The target is a DUF4177 domain-containing protein from Bacillota: MIWQYKVFSVEHFLNSDKDLTMEEKLNKYGADGWELVGVLEKPSTGLGNPPEALDRESIVFKKAIKS

The starting binder is an antibody Fv, numbered sequentially along each chain: VH: EVQLLESGGGLVQPGGSLRLSCAASGFTVNEYAMSWVRQAPGKGLEWVSAIIHRRGRTYYADSVKGRFTISRDNSKNTLYLQMNSLRDEDTAVYYCAKDRTEFTIRAFGDWGQGTLVTVSS VL: DIQMTQSPSSLSASVGDRVTITCQASQDIVTDLNWYQQRPGKAPKLLIFESSMRHTGVPSRFSGSGSGTDFTFTISSLQPEDIATYYCQQDFGRSLTFGQGTKLEIK

Backbone model:
Amino acid sequence: MIWQYKVFSVEHFLNSDKDLTMEEKLNKYGADGWELVGVLEKPSTGLGNPPEALDRESIVFKKAIKS
Amino acid sequence: EVQLLESGGGLVQPGGSLRLSCAASGFTVNEYAMSWVRQAPGKGLEWVSAIIHRRGRTYYADSVKGRFTISRDNSKNTLYLQMNSLRDEDTAVYYCAKDRTEFTIRAFGDWGQGTLVTVSS
Amino acid sequence: DIQMTQSPSSLSASVGDRVTITCQASQDIVTDLNWYQQRPGKAPKLLIFESSMRHTGVPSRFSGSGSGTDFTFTISSLQPEDIATYYCQQDFGRSLTFGQGTKLEIK
């Protein structure tokens, strides 16, 4: 099984297609076989700087392209 | 086989109205996202309007909001574009397009031949 | 609105050449980019969707790649019937927008 991933920042995803409901946005990508994996949240680091790879929240989809 | 046939184009004065029709065959028009896309003579492509499957929700480019109305008649398997308050810049070939997906506006997989609308005084 | 800028605006190439056209988006559109061919006097035809997926019936000499803001469309071996204008189009935003087009001619 080979997975292809599509990743948005949450802010970027919410600002796309502002006239669509959240369900409609998810179905936009689901129609092409993208399954929502989840949200990678910005870590809470108290007084420290967050990791550069996770400087903002991300929404992640996956699609199977080969088994 | 998907086929789309536009009609209703012609010459009209500024401020006038025109209704375009797109007769569809090979699929049911209310089951897919359908769009109108236009092309001014010698220019590129511009998306105009869409109607989404399911709820029949409609979308418009800012350049046509309030003047154009997209609709469909499921008994005739036909998409319409009512164009009011026409302007010189609305002169274009108007294409009817079927989205490649069933219920979102993504990419236009099937196109009609186009119908010419000319707005001139 | 998301602006799409194509390069070059026109080009000439010989049969058998490899042809490359680029498209740049004014903001990150992930892979929500499609490519169309419009032969003279004809309606556009969808070639590539989702940046790199060939639409049904499209010859394998046509390909696409890229993500984010920079996208590439390639014809691996130009054929005489490929005389056309090529358009990119984004479907990330509320309003679907097209690039200005690239006119391809055969020498």

The site has two contrasting patches. On a helix, acidic target E24 and D32 pair with heavy-chain arginines. On the strands, basic target K6 and K63 meet light-chain carboxylates, while target F8, H12, Y29 and W34 offer rings to pack against nearby.

All structures and outcomes here come from computational prediction, and none has been confirmed by experiment. Each mutant is built on the best design so far, and only improvements carry forward.

## Heavy-chain F103I

Heavy-chain F103, in CDR-H3, rests against target N27 and A31. If I had to sum up the prediction for F103I in a word, it'd be neutral. Isoleucine keeps only the N27 contact, suggesting that the ring's reach to A31 adds little.

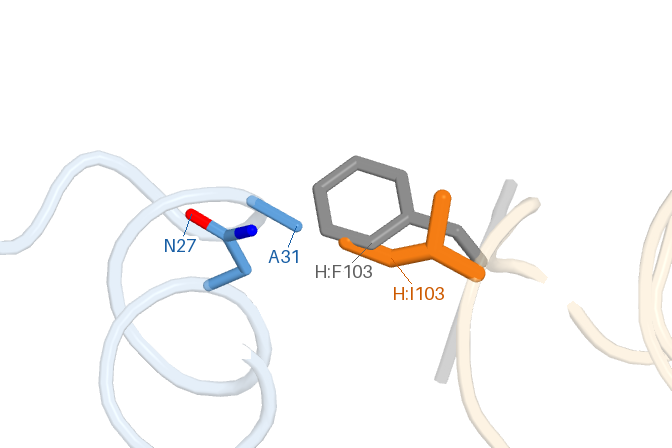
Heavy-chain F103I beside target N27 and A31, with the old side chain gray, the new one orange and target residues blue. Dashes in these pictures mark polar contacts in a single prediction; the discussion ignores those that don't recur across predictions.

## Light-chain I29A

Light-chain I29, in CDR-L1, only grazes target H12. Applied to this binder, I29A is predicted to be detrimental to binding. The mutant has no reliable pose, so contacts cannot explain the loss, though isoleucine may support the loop's shape.

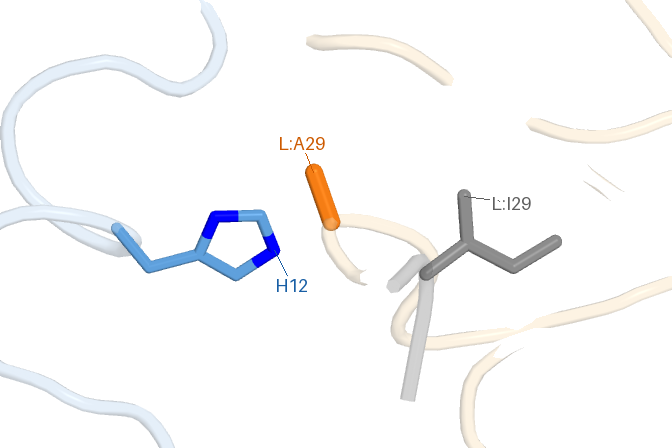
Light-chain I29A overlaid on the earlier pose, near target H12.

## Heavy-chain F103M

Heavy-chain F103M puts flexible methionine where the ring meets target N27 and A31. Against the best design so far, it is expected to tie on binding. Methionine finds no lasting contact, and heavy-chain R55 loses its salt bridge to target E24, both apparently at little cost.

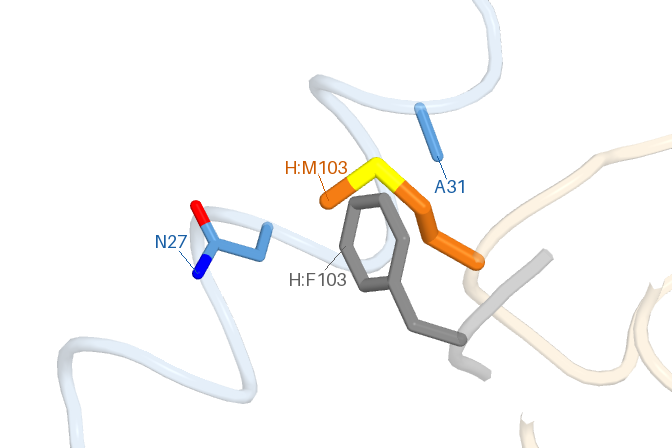
Heavy-chain F103M with target N27 and A31.

## Heavy-chain R106H

Heavy-chain R106, in CDR-H3, forms a salt bridge with target D32. It also lies against target K28, despite their like charges, and hydrogen bonds to its backbone. For the R106H mutant, predicted binding deteriorates. No convincing pose emerges; histidine, shorter and mostly uncharged, probably cannot cover arginine's several jobs.

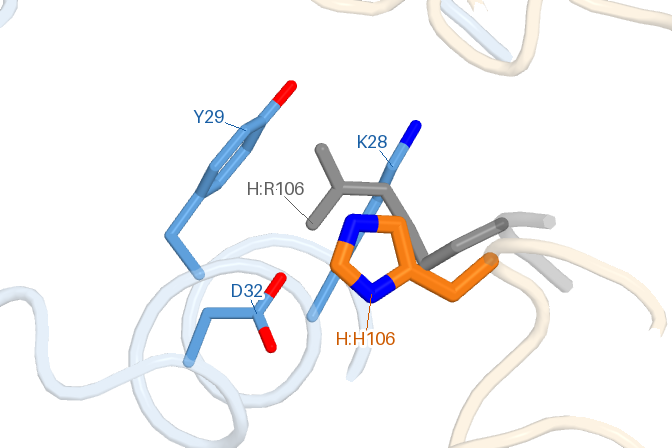
Heavy-chain R106H with target K28, Y29 and D32.

## Light-chain D32S

Light-chain D32, in CDR-L1, forms a salt bridge with target K6 and both packs against and hydrogen bonds to target Y29. In a word, the prediction for D32S is worse. The pose is uncertain, but losing the negative charge beside the lysine is a plausible cause.

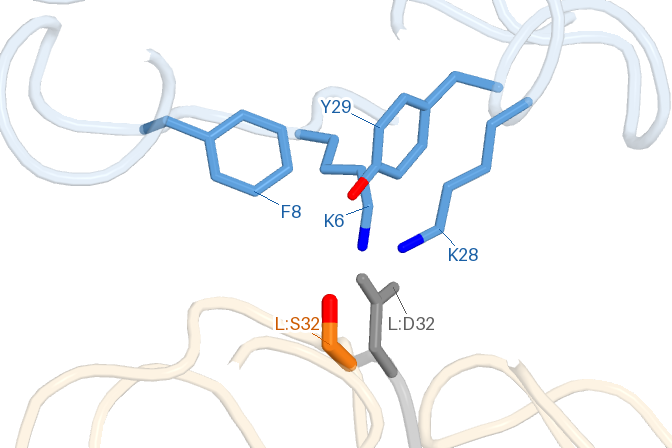
Light-chain D32S with target K6, F8, K28 and Y29.

## Heavy-chain R100N and R106P

Both of these CDR-H3 arginines pair with target D32, and heavy-chain R106 also contacts target K28. Applied together, R100N and R106P are predicted to harm binding. The antibody cannot be placed with confidence. Two positive charges disappear and proline may distort the loop, but this mutant cannot separate those effects.

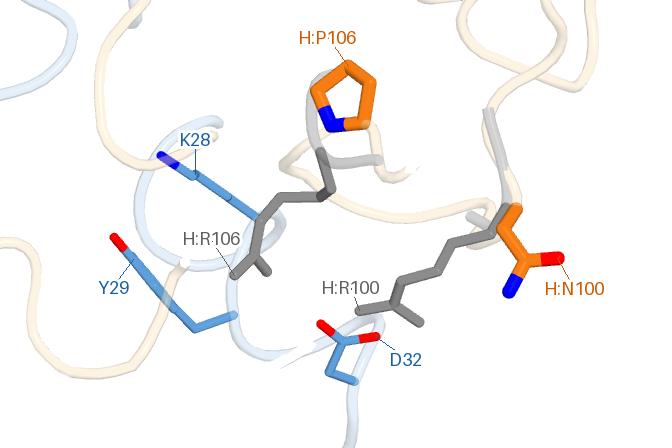
Heavy-chain R100N and R106P overlaid on the earlier pose, with target K28, Y29 and D32.

## Heavy-chain F103L

Heavy-chain F103L swaps the ring touching target N27 and A31 for leucine. Against the best design so far, modelled binding is about level. Leucine retains the N27 contact. Elsewhere, the light chain gains contacts with target K28 and D17 while the heavy chain loses some with target E24 and D19, possibly an even trade.

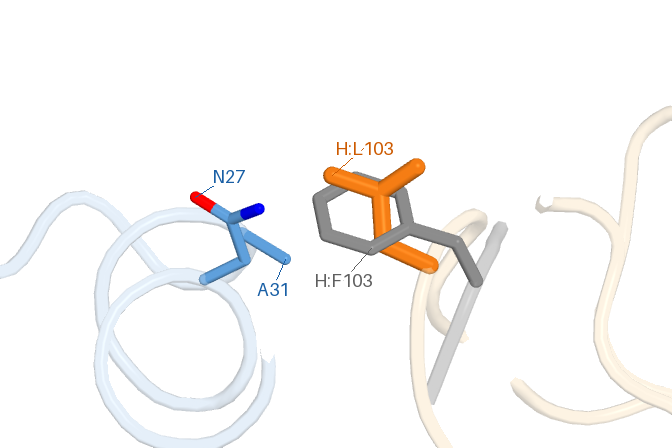
Heavy-chain F103L with target N27 and A31.

## Heavy-chain R100H

Heavy-chain R100H replaces just one of the arginines paired with target D32. For this mutant, binding is expected to weaken. There is no dependable pose to inspect, but histidine probably lacks the reach and steady charge for that salt bridge.

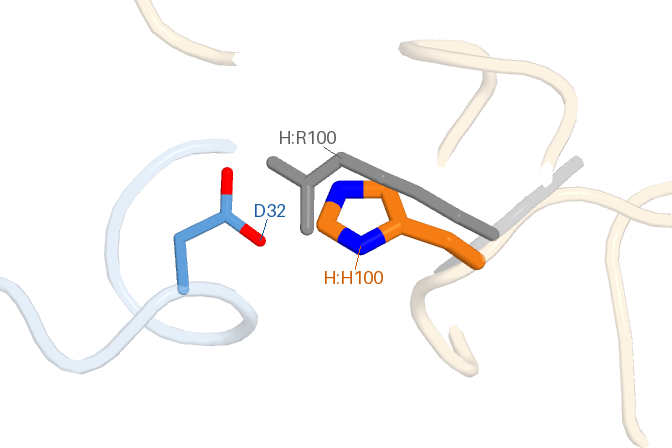
Heavy-chain R100H with target D32.

## Heavy-chain R100K

Heavy-chain R100K offers target D32 a lysine in place of its arginine partner. My one-word summary of the prediction is worse. The pose is again unresolved. Positive charge alone seems insufficient, perhaps because arginine's longer side chain and flat guanidinium group suit the carboxylate better.

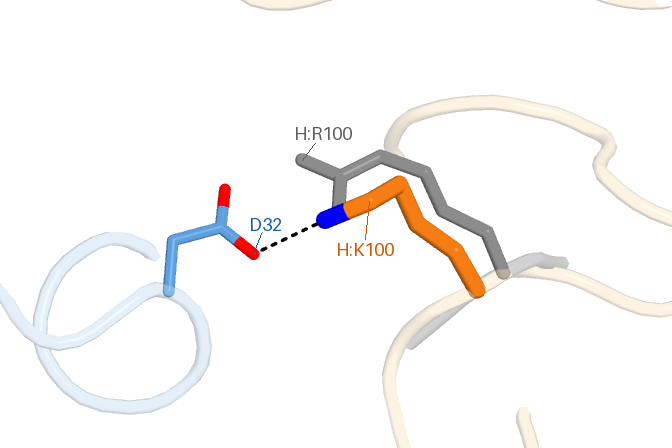
Heavy-chain R100K with target D32.

## Heavy-chain F103Y

Heavy-chain F103Y adds a hydroxyl to the ring beside target N27 and A31. Applied to this binder, it is predicted to be neutral for binding. Tyrosine makes no consistent contact, and the bridge from heavy-chain R55 to target E24 drops out. This position appears to contribute little.

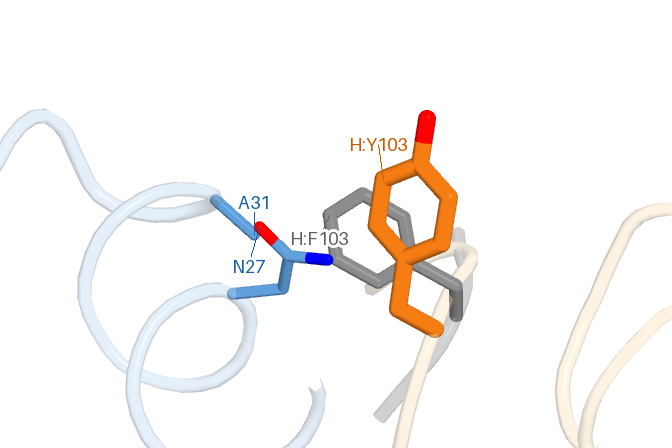
Heavy-chain F103Y with target N27 and A31.

## Light-chain D32Y

Light-chain D32Y puts a large ring in place of the aspartate that engages target K6 and Y29. Against the best design so far, it loses on predicted binding. No trustworthy pose results. Small serine and bulky tyrosine both fall short, which points to the missing carboxylate.

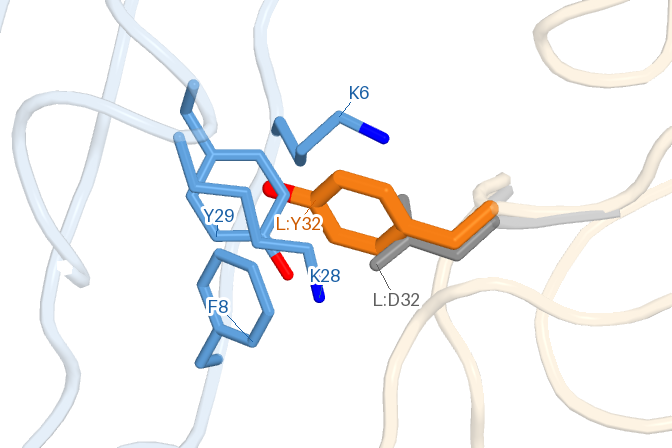
Light-chain D32Y overlaid on the earlier pose, with target K6, F8, K28 and Y29.

## Light-chain G93N

Light-chain G93, in CDR-L3, just brushes D17 in a target loop. For the G93N mutant, predicted binding improves, and the replacement is kept.

Asparagine itself still hardly touches target D17, but its neighbors gain contacts. Light-chain R94 adds packing and a salt bridge with that aspartate, and the light-chain F92 backbone hydrogen bonds to target K28. Heavy-chain R55 and Y59 let go of target E24 and D19, respectively. Replacing flexible glycine may steady CDR-L3 in a useful shape.

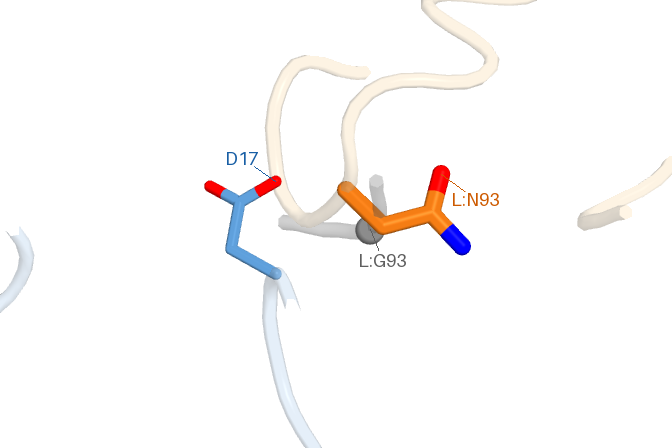
Light-chain G93N with target D17.

## Light-chain T31I and R94Y

Light-chain T31 hydrogen bonds to target K6. Light-chain R94, close to target K28, holds target D17 through packing, a salt bridge and a backbone hydrogen bond. Summed up briefly, the prediction for T31I with R94Y is far worse. The complex has no clear pose. Losing polar contacts in two loops could explain it, though neither replacement can be blamed alone.

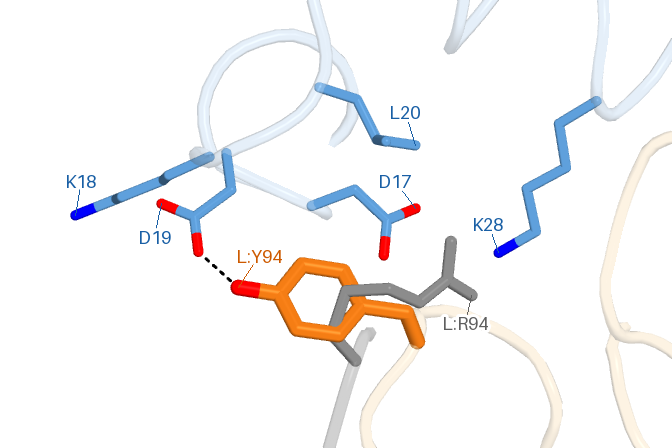
Light-chain R94Y with target D17, K18, D19, L20 and K28.

## Heavy-chain R57K and E102K

Heavy-chain R57, in CDR-H2, pairs with target E24 and hydrogen bonds to the target D19 backbone, while heavy-chain E102, in CDR-H3, has no stable contact. Applied together, R57K and E102K are predicted to benefit binding, and both carry forward.

Heavy-chain K57 keeps only the salt bridge, and heavy-chain K102 skims target A31. Heavy-chain R106 gains packing against target Y29 and loses its hydrogen bond to the target K28 backbone. Reversing a negative charge near the helix's acidic residues may help, but the credit cannot be assigned to either replacement.

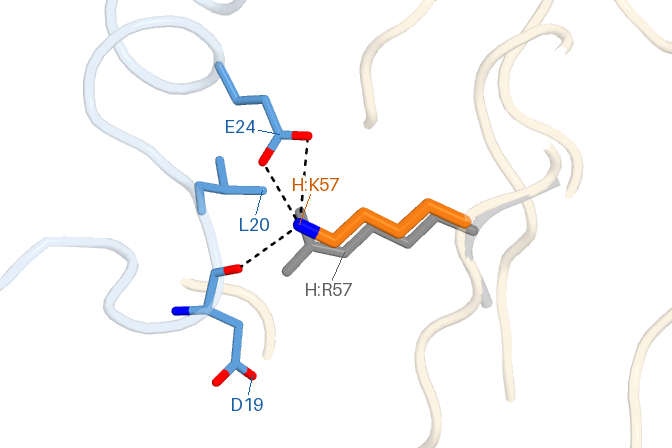
Heavy-chain R57K with target D19, L20 and E24.

## Heavy-chain T101V

Heavy-chain T101, in CDR-H3, sits against target A31, and T101V exchanges its hydroxyl for a methyl. Against the best design so far, it is expected to win on binding, so it stays.

Valine packs against target D32 instead. Heavy-chain R106 now packs there too, and its charge no longer sits close to that of target K28. A similarly shaped but nonpolar side chain may seat the loop more snugly on the helix.

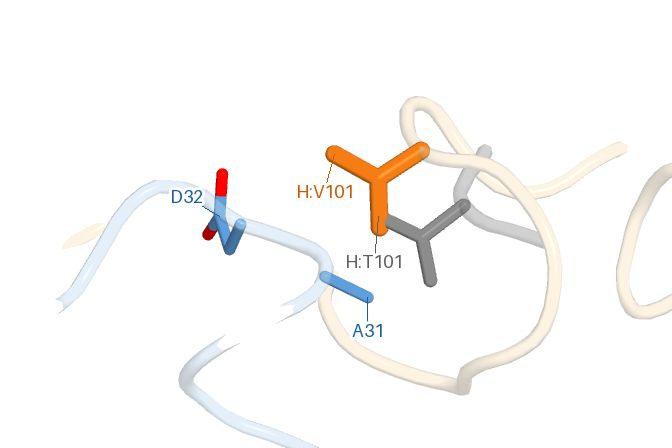
Heavy-chain T101V with target A31 and D32.

## Heavy-chain R100K in the updated design

Heavy-chain R100 still pairs with target D32 and now lies near positively charged target K63. For this R100K mutant, computed binding deteriorates.

Lysine keeps the salt bridge, but heavy-chain T104 and R106 lose packing against target A31 and D32, respectively. New contacts elsewhere, with target D19 and K28, apparently do not compensate. Arginine may help position the whole loop.

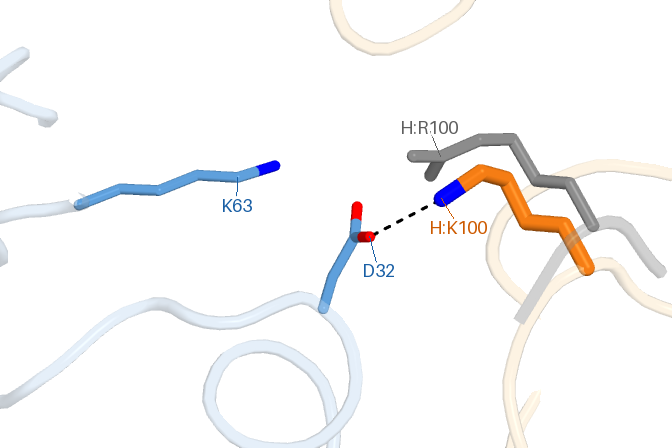
Heavy-chain R100K with target D32 and K63.

## Light-chain R94T

Light-chain R94T shortens the side chain that packs against and forms a salt bridge with target D17. In a word, the prediction is neutral, so arginine stays.

Threonine preserves the backbone hydrogen bond to target D17, adds one from its side chain and removes a positive charge near target K28. Alongside some shifts in heavy-chain packing, that may offset the lost bridge.

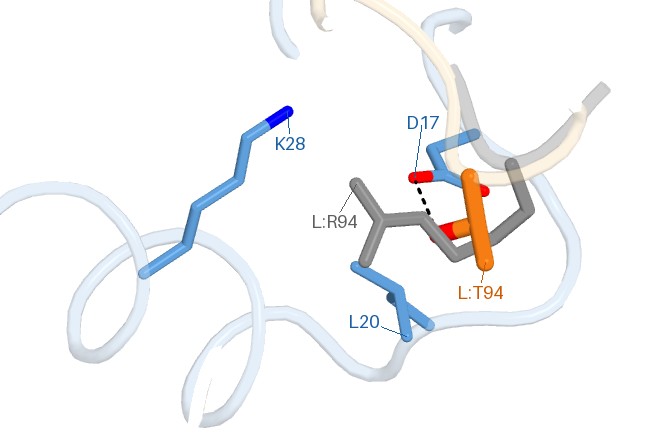
Light-chain R94T with target D17, L20 and K28.

## Light-chain D32S in the updated design

Light-chain D32 still engages target K6 and Y29. Applied to this binder, D32S is predicted to be severely detrimental to binding. Serine loses the salt bridge and hydrogen bond and scarcely reaches target Y29, while heavy-chain T104 slips off target A31. The gains elsewhere seem unable to substitute for this aspartate.

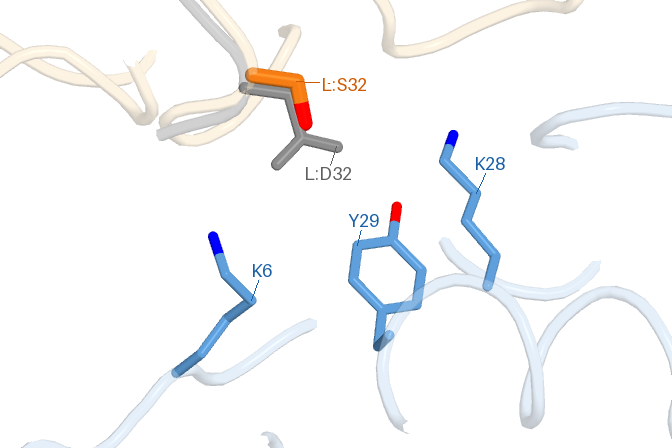
Light-chain D32S with target K6, K28 and Y29.

## What the target wants

The best design overall combines light-chain G93N with heavy-chain R57K, T101V and E102K: VH: EVQLLESGGGLVQPGGSLRLSCAASGFTVNEYAMSWVRQAPGKGLEWVSAIIHRRGKTYYADSVKGRFTISRDNSKNTLYLQMNSLRDEDTAVYYCAKDRVKFTIRAFGDWGQGTLVTVSS VL: DIQMTQSPSSLSASVGDRVTITCQASQDIVTDLNWYQQRPGKAPKLLIFESSMRHTGVPSRFSGSGSGTDFTFTISSLQPEDIATYYCQQDFNRSLTFGQGTKLEIK

Its predicted binding is far better than the starting design's, with moderate confidence in the modelled interface.

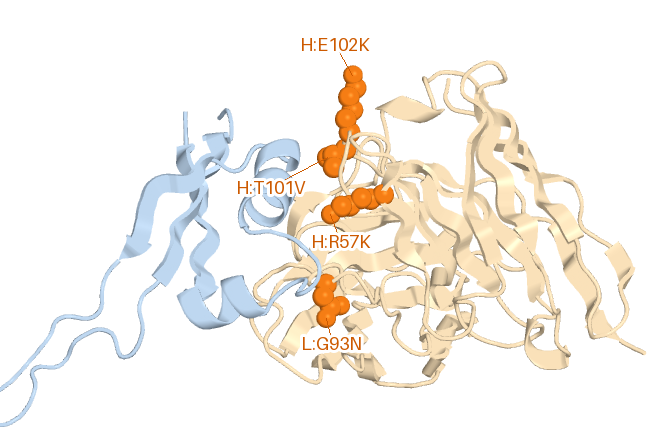
The final complex, with the target pale blue, the binder pale orange and side chains that differ from the start as orange spheres.

The predictions favor specific charge pairs on both patches: arginines at heavy-chain 100 and 106 for target D32, and aspartate at light-chain 32 for target K6 and Y29. Light-chain V30, E50 and F92 supply surrounding contacts, although no mutant tests them.

Around that core, the predictions favor valine at heavy-chain 101, asparagine at light-chain 93, and lysines at heavy-chain 57 and 102, taken as a pair. Light-chain 94 can engage target D17 with either arginine or threonine, and heavy-chain 103 accepts several sizeable, largely hydrophobic side chains.

They argue against removing the light-chain D32 carboxylate, trimming light-chain I29 to alanine, or combining light-chain T31I with R94Y. They also favor leaving both core arginines in place, since at heavy-chain 100 even lysine falls short.